Target, ubiquitin from Sulfolobaceae: MIKIVLKGPLVSQIGKREIEINATSIFEALSSIDNGKSILIDRNNKIRAGYIILVNGKDWRMLESNYLQPNDIIEIIPVNHGG

Starting design, a 94-residue minibinder: SSSDSDFSFLSPKEVVRILEGDLEILEFVKKKGLGPLYREDILNMVLDLIKIVKYFKKNKDAKRVFKDILKTFKELFPNDKEAKKIIERGKKLL

A model of the two together, with the target as the first chain:
């Protein structure tokens, strides 16, 4: 189980502040909470710009691997104002 | 974000909350040294805030928080020519 913490307009867009899920990659985790609504993942299966994504406090692009471990915490912080 | 033409539905209290939330984001980005990674997103955020604040020129709380936003934005990008232009535009609203 990993924990996803949503900030700002994402809370109302997704409908939850915190989510616990089984996921083994950052992309899998984001796709799961996006649930086809294309809020976080675009139609080309790429993570949208405008979101700070931290794994255990470290930016996802600075990680050595995109694989998640049990009890990892993903924080998603919009830098845009939402739609 | 939505288009710049439709902010009249926001209450003064909602505007202050938006500004306070964005200030927290900017302070977080500064603390973590993430400015370069999110530069374009931050520039667009401040431009969108300028559009919002224009609708609420008489709201003292909104202007106070927006002033702090411009200060933090300047600290993030002190030698950035585009950021300087955006800051100058924002200061006209204070």
């Amino acid at each position: 189980m990993i924990k996803i913490v949503l900030k700002g307009p994402l809370v109302s867009q997704i409908g939850k502040r915190e989510i616990e899920i089984n996921a083994t990659s950052i992309f899998e985790a984001l796709s799961s909470i996006d649930n086809g609504k294309s809020i976080l993942i675009d139609r080309n299966n790429k993570i949208r710009a405008g979101y700070i994504i931290l794994v255990n406090g470290k930016d996802w692009r600075m990680l050595e691997s995109n694989y998640l471990q049990p009890n990892d915490i993903i924080e998603i912080i919009p830098v845009n104002h939402g739609g | 974000s939505s288009s710049d033409s439709d902010f009249s539905f926001l209450s003064p209290k909602e505007v202050v909350r938006i500004l306070e939330g964005d200030l927290e984001i900017l302070e977080f980005v500064k603390k973590k040294g993430l400015g370069p990674l999110y530069r374009e997103d931050i520039l667009n955020m401040v431009l969108d805030l300028i559009k919002i604040v224009k609708y609420f020129k008489k709201n003292k709380d909104a202007k106070r928080v927006f002033k702090d936003i411009l200060k933090t934005f300047k600290e993030l990008f002190p030698n950035d020519k585009e950021a300087k232009k955006i800051i100058e535009r924002g200061k006209k609203l204070l």

The site on the target combines a largely hydrophobic strand surface (Tyr51 to Leu54, Ile77, Pro78), loop residues Ala49, Gly50, Gly57 and Asp59, a short helix (Trp60 to Met62), and the tail from Val79 to Gly83. The starting binder meets it with two helices. From helix 1, Ile25 and Phe28 lie against the target's Ile77, and Asp22 hydrogen-bonds to its His81. From helix 2, Leu37 and Tyr38 sit by the target's Asp59, while Asp41, Met45 and Leu49 line its tail. Every structure and binding effect here is computed, reflecting a prediction model's judgment of the interface rather than a measurement.

Trial 1 applies Ile42Val/Met45Glu/Glu88Lys to the starting design, and predicted binding is greatly improved. Met45 lay against the target's Val79 and His81, with a backbone hydrogen bond to His81. Glu45 rests on Asn80 and hydrogen-bonds to the His81 backbone, so a carboxylate plausibly suits this exposed stretch of tail. Val42 only grazes the target's Val79, and Lys88, in helix 4, makes no lasting contact. Elsewhere the binder's Ile25 gains contact with His81 and its Leu34 with Asp59, while Asp22 loses its hydrogen bond and Leu49 its contact. No replacement is isolated here, and all three carry forward in the incumbent, the best design so far.

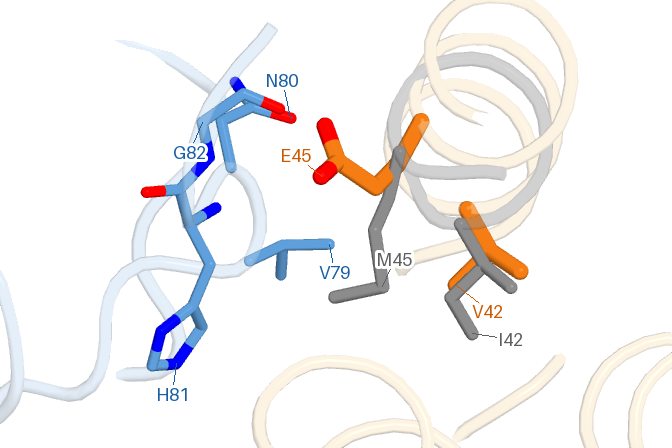
Met45Glu and Ile42Val beside target Val79 to Gly82, with old side chains gray, new ones orange and target residues blue. In every panel, a dashed line is a polar contact in that particular model; some don't hold up in repeat predictions, and the text doesn't count them.

Trial 2 tries Phe7Leu/Asp22His/Tyr38Lys, and predicted binding is much weaker. Tyr38 sat against the target's Ile52, Asp59 and Arg61, hydrogen-bonding to the last two and to the Ile53 backbone. Lys38 holds none of this, and the binder docks differently: Leu7 meets Val79 where Phe7 met Gly83, and His22 leaves His81 to brush Leu54 and Asp59. The incumbent stays.

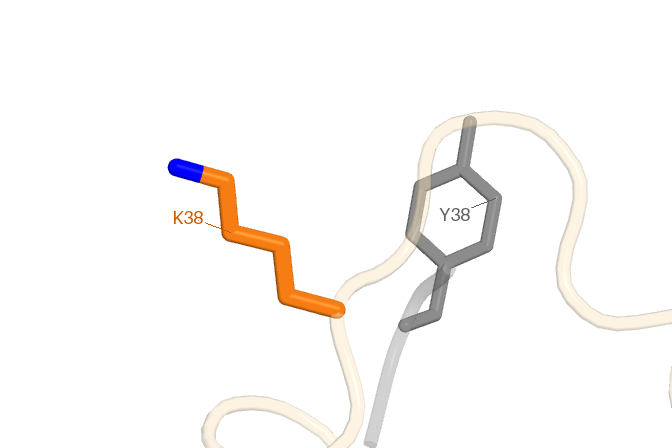
Tyr38Lys, with the old binder overlaid on the new pose and no target residue near enough to draw.

Trial 3 is Tyr38His alone, which reduces predicted binding. His38 has no stable target contact, the binder shifts, and its Ile25 leaves the target's His81. Histidine is aromatic and polar too, but it is probably too short to cover Ile52 and reach tyrosine's hydrogen-bond partners. Tyr38 is kept.

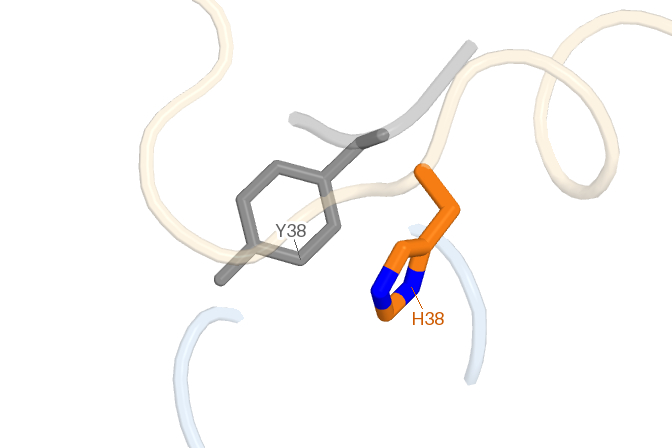
Tyr38His, with the old binder superimposed on the new pose and no target residue in drawing range.

With Ile25Val in trial 4, the design is more likely to bind, by the model. Ile25 pressed on the target's Val79 and His81, whereas Val25 sits lightly among Ile52, Ile77, Pro78 and Val79. The binder's Ile18 picks up His81 and its Leu34 eases off Asp59. Trimming a methyl group may let helix 1 settle better, though the contacts give no clear reason. This becomes the incumbent.

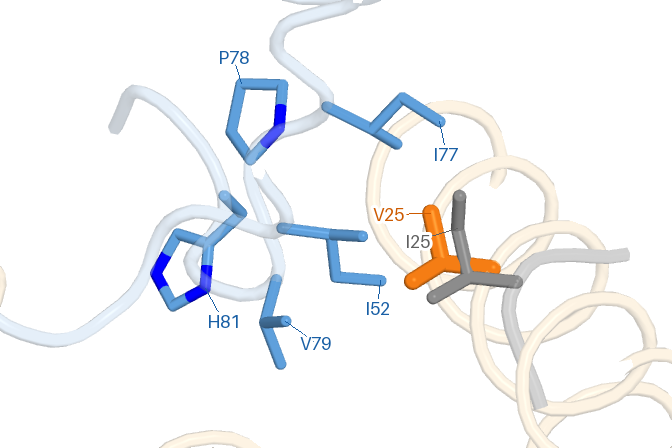
Ile25Val among target Ile52, Ile77, Pro78, Val79 and His81.

Trial 5, Val25Leu/Phe28Ala/Ile52Leu, is predicted to destabilize the complex severely. The binder's Phe28 covered the target's Leu54 and Ile77, a hydrophobic patch that alanine is presumably too small to fill. In the resulting new pose, Leu25 lies on Asp59, Arg61 and Met62, Ala28 skims Met62, and the binder's residue 52 loses its faint contact with His81. Nothing is carried forward.

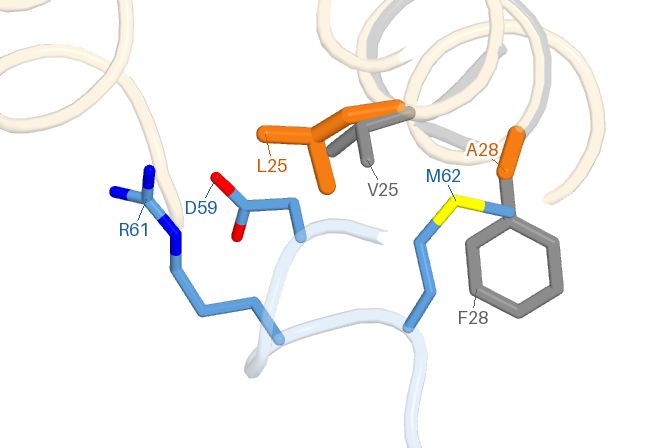
Val25Leu and Phe28Ala near target Asp59, Arg61 and Met62, with the old binder overlaid on the new pose.

In trial 6, Leu37Ala/Glu45Arg/Ile52Val leaves predicted binding far weaker. The model cannot place the binder reliably, so only the old contacts are informative. Leu37 lay across the target's Asp59, Arg61 and Met62, and Glu45 hydrogen-bonded to both the backbone and side chain of His81. Shrinking one and reversing the charge of the other could each be costly. The incumbent stands.

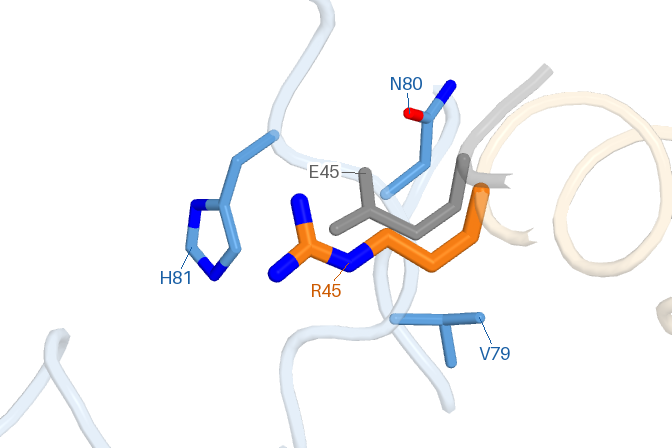
Glu45Arg with target Val79, Asn80 and His81.

Trial 7 brings Val25Leu/Asp41Val/Glu45His, and predicted binding is sharply reduced, again with no dependable pose. Asp41 sat against the target's Gly50 and Val79 and hydrogen-bonded to the Gly50 backbone, which a valine side chain cannot do. The Glu45 carboxylate also goes and position 25 grows, so the cause cannot be singled out. All three are dropped.

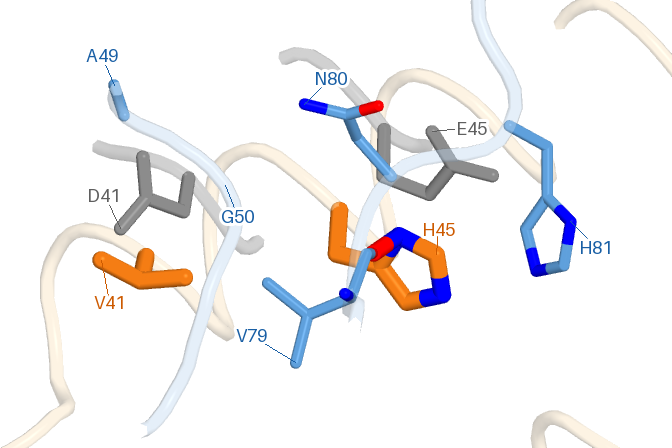
Glu45His and Asp41Val with target Ala49, Gly50 and Val79 to His81.

For Val25Gly/Phe28Arg/Lys32Tyr in trial 8, predicted binding is about unchanged. The pose, however, is different. Residue 28 leaves the target's Leu54 and Ile77, and as arginine it forms a salt bridge with Glu64 and a hydrogen bond to the Met62 backbone. Gly25 brushes Met62, and Tyr32 loses the light contact Lys32 had with Gly57. The new polar contacts may offset the lost hydrophobic ones, but the incumbent is retained.

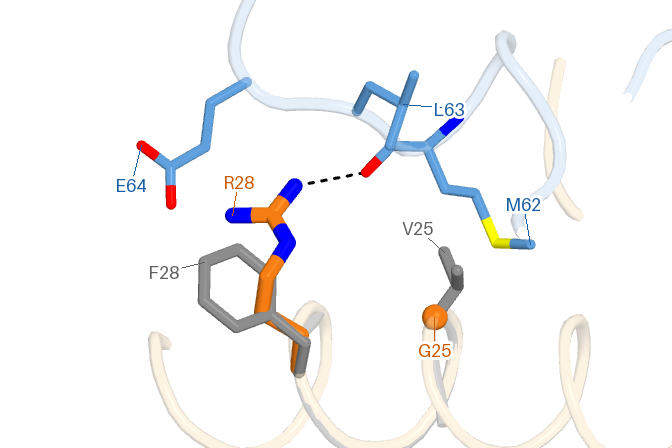
Phe28Arg and Val25Gly near target Met62, Leu63 and Glu64, with the old binder laid over the new pose.

Trial 9 makes Asp22Asn/Tyr38Gly/Glu45Tyr, and by the model the design is far less likely to bind. Gly38 has no side chain to sustain tyrosine's contacts, and the binder adopts another pose. Residues 22 and 45 both leave the target's His81, Asn22 grazing Ile52 and Tyr45 landing on Arg61. Losing two hydrogen-bonding anchors together is a likely cause. The incumbent remains.

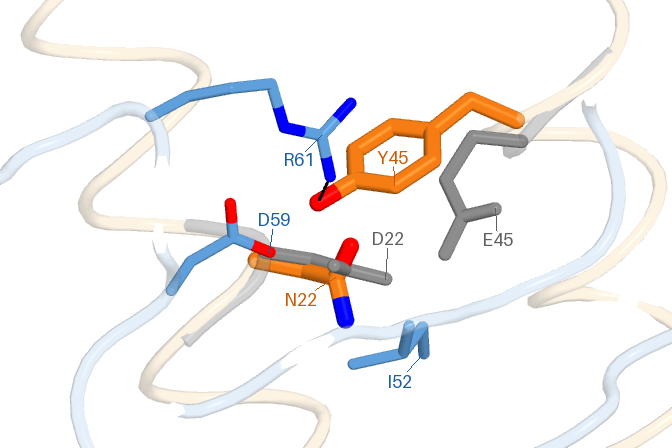
Glu45Tyr and Asp22Asn near target Ile52, Asp59 and Arg61, with the old binder overlaid on the new pose.

Trial 10 tests Phe28Tyr/Tyr38Phe/Leu49Glu: predicted binding is much reduced, and no trustworthy pose emerges. Position 38 loses the hydroxyl that can hydrogen-bond around the target's Ile53 and Asp59, while position 28 gains one beside the nonpolar Leu54 and Ile77. Either could hurt. The binder's Leu49 had no lasting contact to lose. None is adopted.

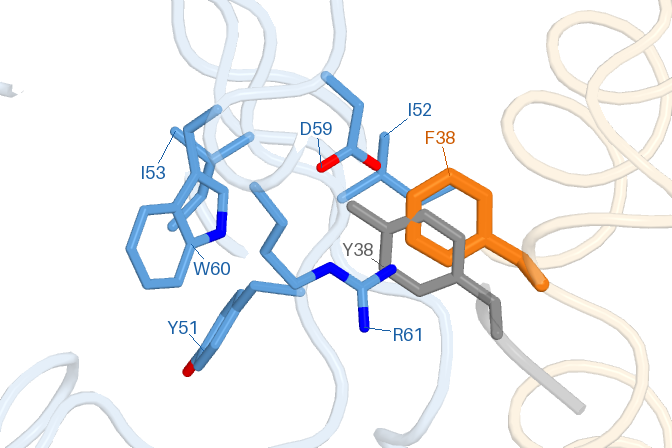
Tyr38Phe with target Tyr51 to Ile53 and Asp59 to Arg61.

Asp22Pro/Glu45Met/Leu49Glu, in trial 11, makes predicted binding far weaker. Back as methionine, residue 45 keeps the target's Val79 but gives up Asn80 and the hydrogen bonds to His81. Pro22 loses His81 too, as does the binder's Ile18, and proline may distort helix 1. Glu49, like the leucine before it, stays clear of the target. The incumbent holds.

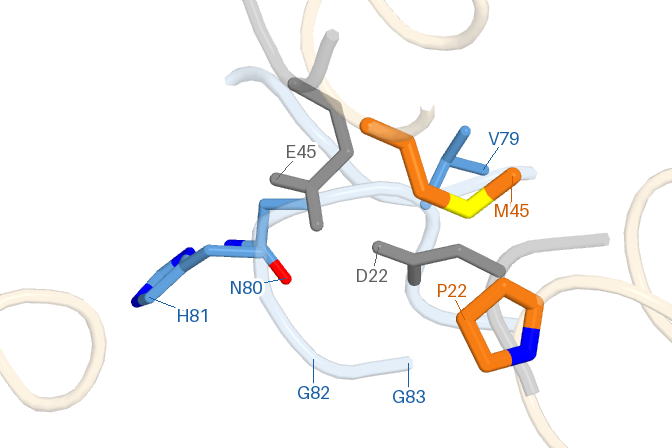
Glu45Met and Asp22Pro along target Val79 to Gly83.

Trial 12 combines Glu45Met/Asp48Tyr/Ala62Gly, and predicted binding is reduced. Met45 again holds only the target's Val79. Tyr48 rests on His81, which Asp48 merely brushed, and the binder's Asp22 regains a hydrogen bond to His81 as Ile18 lets go. Residue 62, in helix 3, is out of contact before and after. The new contacts apparently fail to make up for Glu45, although glycine could also weaken its helix. The set is discarded.

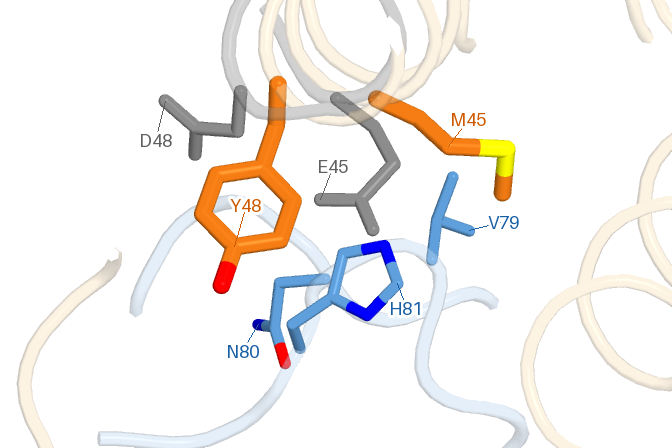
Glu45Met and Asp48Tyr beside target Val79, Asn80 and His81.

Trial 13, Phe28Met/Leu34Phe/Asp41Met, is predicted to destabilize the complex greatly. Met28 moves from the target's Leu54 and Ile77 to Ile52, while Phe34 presses on Leu54 and Asp59, which Leu34 only skimmed. Met41 lies against Gly50, Tyr51 and Val79 but lacks the hydrogen bond to the Gly50 backbone, and the binder's Tyr38 loses its bond to the Ile53 backbone. Extra nonpolar contact seems a poor trade for those bonds, and the incumbent stays.

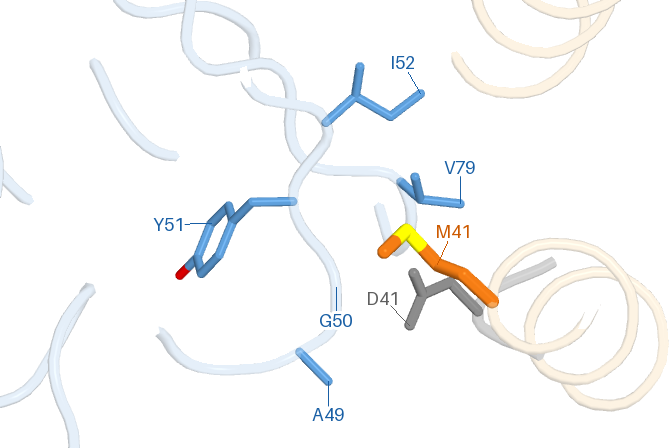
Asp41Met with target Ala49 to Ile52 and Val79.

Trial 14 is Glu24Asn, and predicted binding is essentially the same. Neither side chain at this helix 1 position makes lasting contact with the target, which probably explains why removing the charge matters so little. Glu24 is kept.

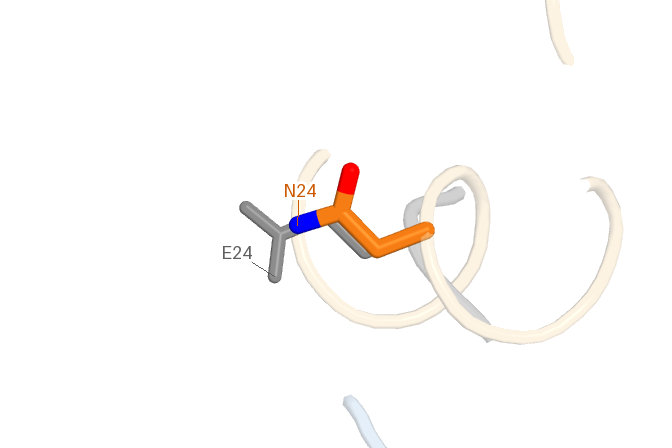
Glu24Asn, with no target residue close enough to show.

Trial 15 introduces Ser3Asp/Asp22Ser/Asp48Tyr, and predicted binding is stronger. Tyr48 now lies against the target's Gly82, and a flat ring is a reasonable partner for glycine's exposed backbone. Ser22 touches His81 more lightly than Asp22 did, the binder's Ile18 comes away from His81, and residue 3 remains out of contact. Tyr48 also appeared in trial 12, but this time Glu45 is intact. The gain cannot be assigned to one replacement, and all three enter the incumbent.

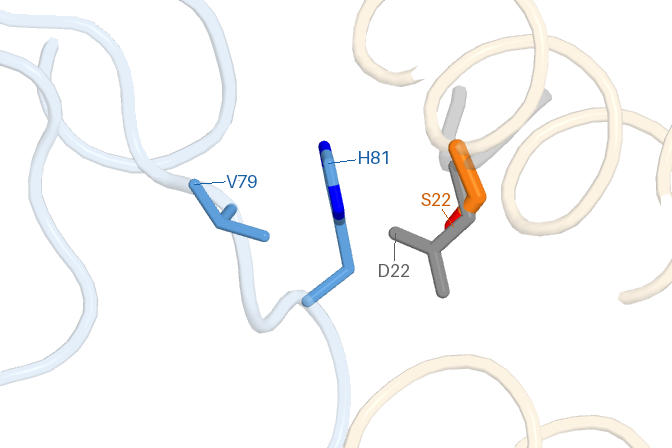
Asp22Ser near target Val79 and His81.

With Ile18Ala/Leu34Asn/Tyr38Phe in trial 16, the model finds binding far less likely. Asn34 loses leucine's contact with the target's Asp59, and Phe38 keeps none of tyrosine's partners. The binder reorients, taking residue 18 from the edge of His81 to Ile52. Both helix 2 replacements plausibly loosen the hold around Asp59. The incumbent is unchanged.

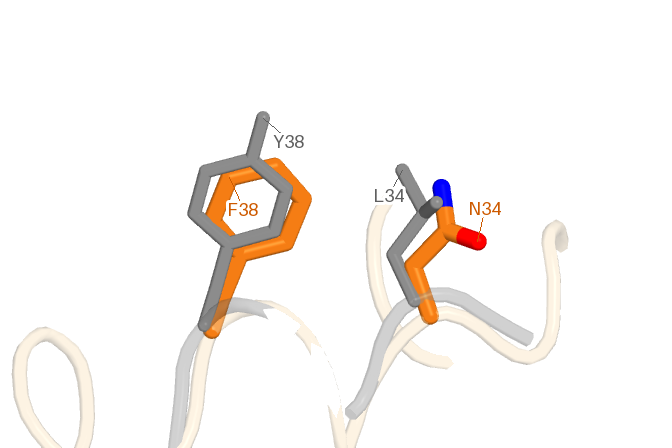
Tyr38Phe and Leu34Asn, with the old binder overlaid on the new pose and no target residue near enough to draw.

Trial 17 makes the single replacement Asp41Glu, and predicted binding is weaker. Glu41 still touches the target's Gly50 and Val79, but the hydrogen bond to the Gly50 backbone is gone. The binder's Tyr38 also loses its bond to Arg61, and its Tyr48 slides from Gly82 to His81. Since the charge is the same, the extra methylene probably spoils the geometry. Asp41 stays.

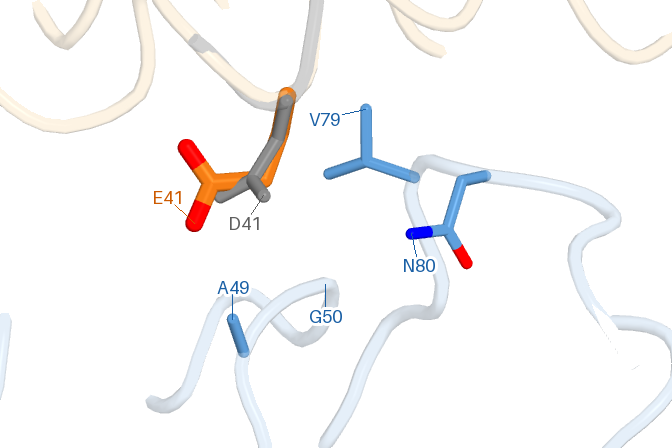
Asp41Glu with target Ala49, Gly50, Val79 and Asn80.

In trial 18, Phe28Tyr/Asp41Met/Glu45Leu reduces predicted binding greatly and leaves the binder's placement uncertain. Nonpolar side chains replace the two carboxylates that bonded to the target's backbone at Gly50 and His81, and a hydroxyl is added to the ring that covered Leu54 and Ile77. Any of these may contribute, and none is kept.

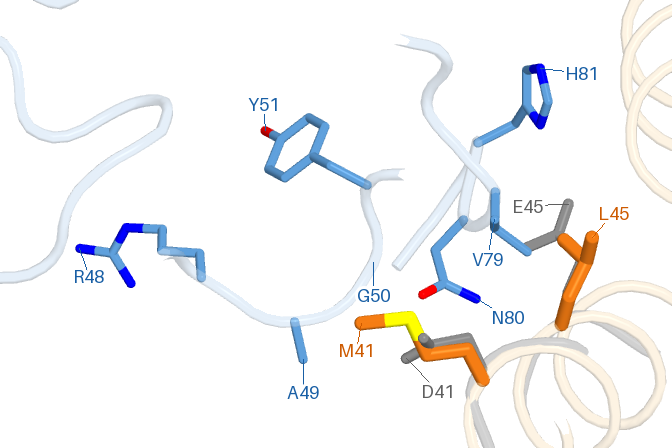
Asp41Met and Glu45Leu, with the variant laid onto the earlier design's pose, near target Arg48 to Tyr51 and Val79 to His81.

Trial 19 tries Lys32Glu/Tyr38Phe/Tyr48Arg, and predicted binding is far weaker. Phe38 still rests on the target's Ile52 but loses Asp59, Arg61 and the bond to the Ile53 backbone. Arg48 keeps the Gly82 contact, and Glu32 gives up only a faint touch on Gly57. The missing hydroxyl at 38 is the likeliest cause, though it is not tested alone. The incumbent stands.

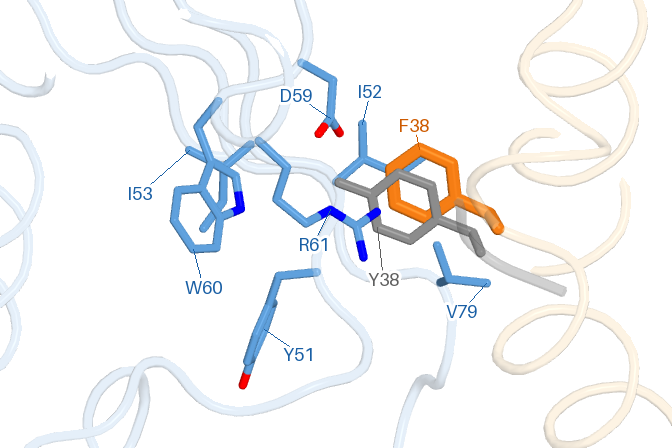
Tyr38Phe with target Tyr51 to Ile53, Asp59 to Arg61 and Val79.

The best design overall is the one from trial 15, which differs from the start by Ser3Asp/Asp22Ser/Ile25Val/Ile42Val/Met45Glu/Asp48Tyr/Glu88Lys. Its predicted binding is far stronger than the starting design's, and its interface is modelled with confidence.

Final sequence: SSDDSDFSFLSPKEVVRILEGSLEVLEFVKKKGLGPLYREDVLNEVLYLIKIVKYFKKNKDAKRVFKDILKTFKELFPNDKEAKKIIKRGKKLL

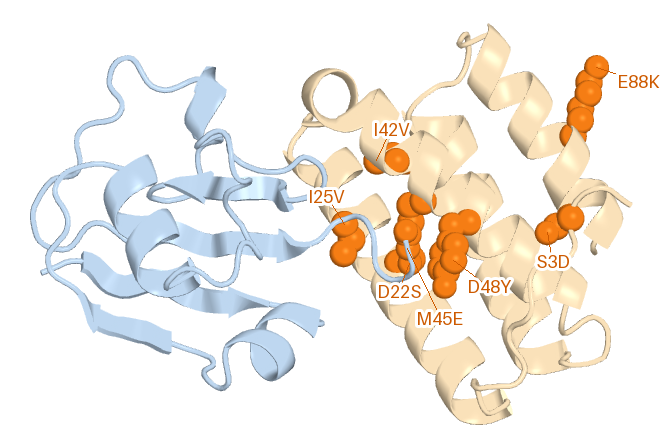
The whole final complex, with the target pale blue, the binder pale orange and side chains that differ from the start as orange spheres.

For this target, the predictions favor a binder whose helix 2 places hydrogen-bonding side chains at just the right reach. Position 38 wants tyrosine, to cover the target's Ile52 and bond to Asp59, Arg61 and the Ile53 backbone. Position 41 wants aspartate for the Gly50 backbone, and position 45 favors glutamate for the His81 backbone. The evidence is cleanest at 38 and 41, where histidine and glutamate respectively reduce predicted binding on their own.

Around those anchors, the favored design has leucines at binder positions 34 and 37 on the target's Asp59 to Met62 region, a compact valine at 25 against Val79 and His81, and phenylalanine at 28 over Leu54 and Ile77. Arginine at 28 appears only in a differently docked variant with no predicted gain. Tyrosine at 48 against Gly82 and serine at 22 are part of the best design, though neither is tested alone. The predictions argue against removing the hydroxyl at 38, lengthening the side chain at 41, or trading the carboxylates at 41 and 45 for hydrophobic or basic side chains.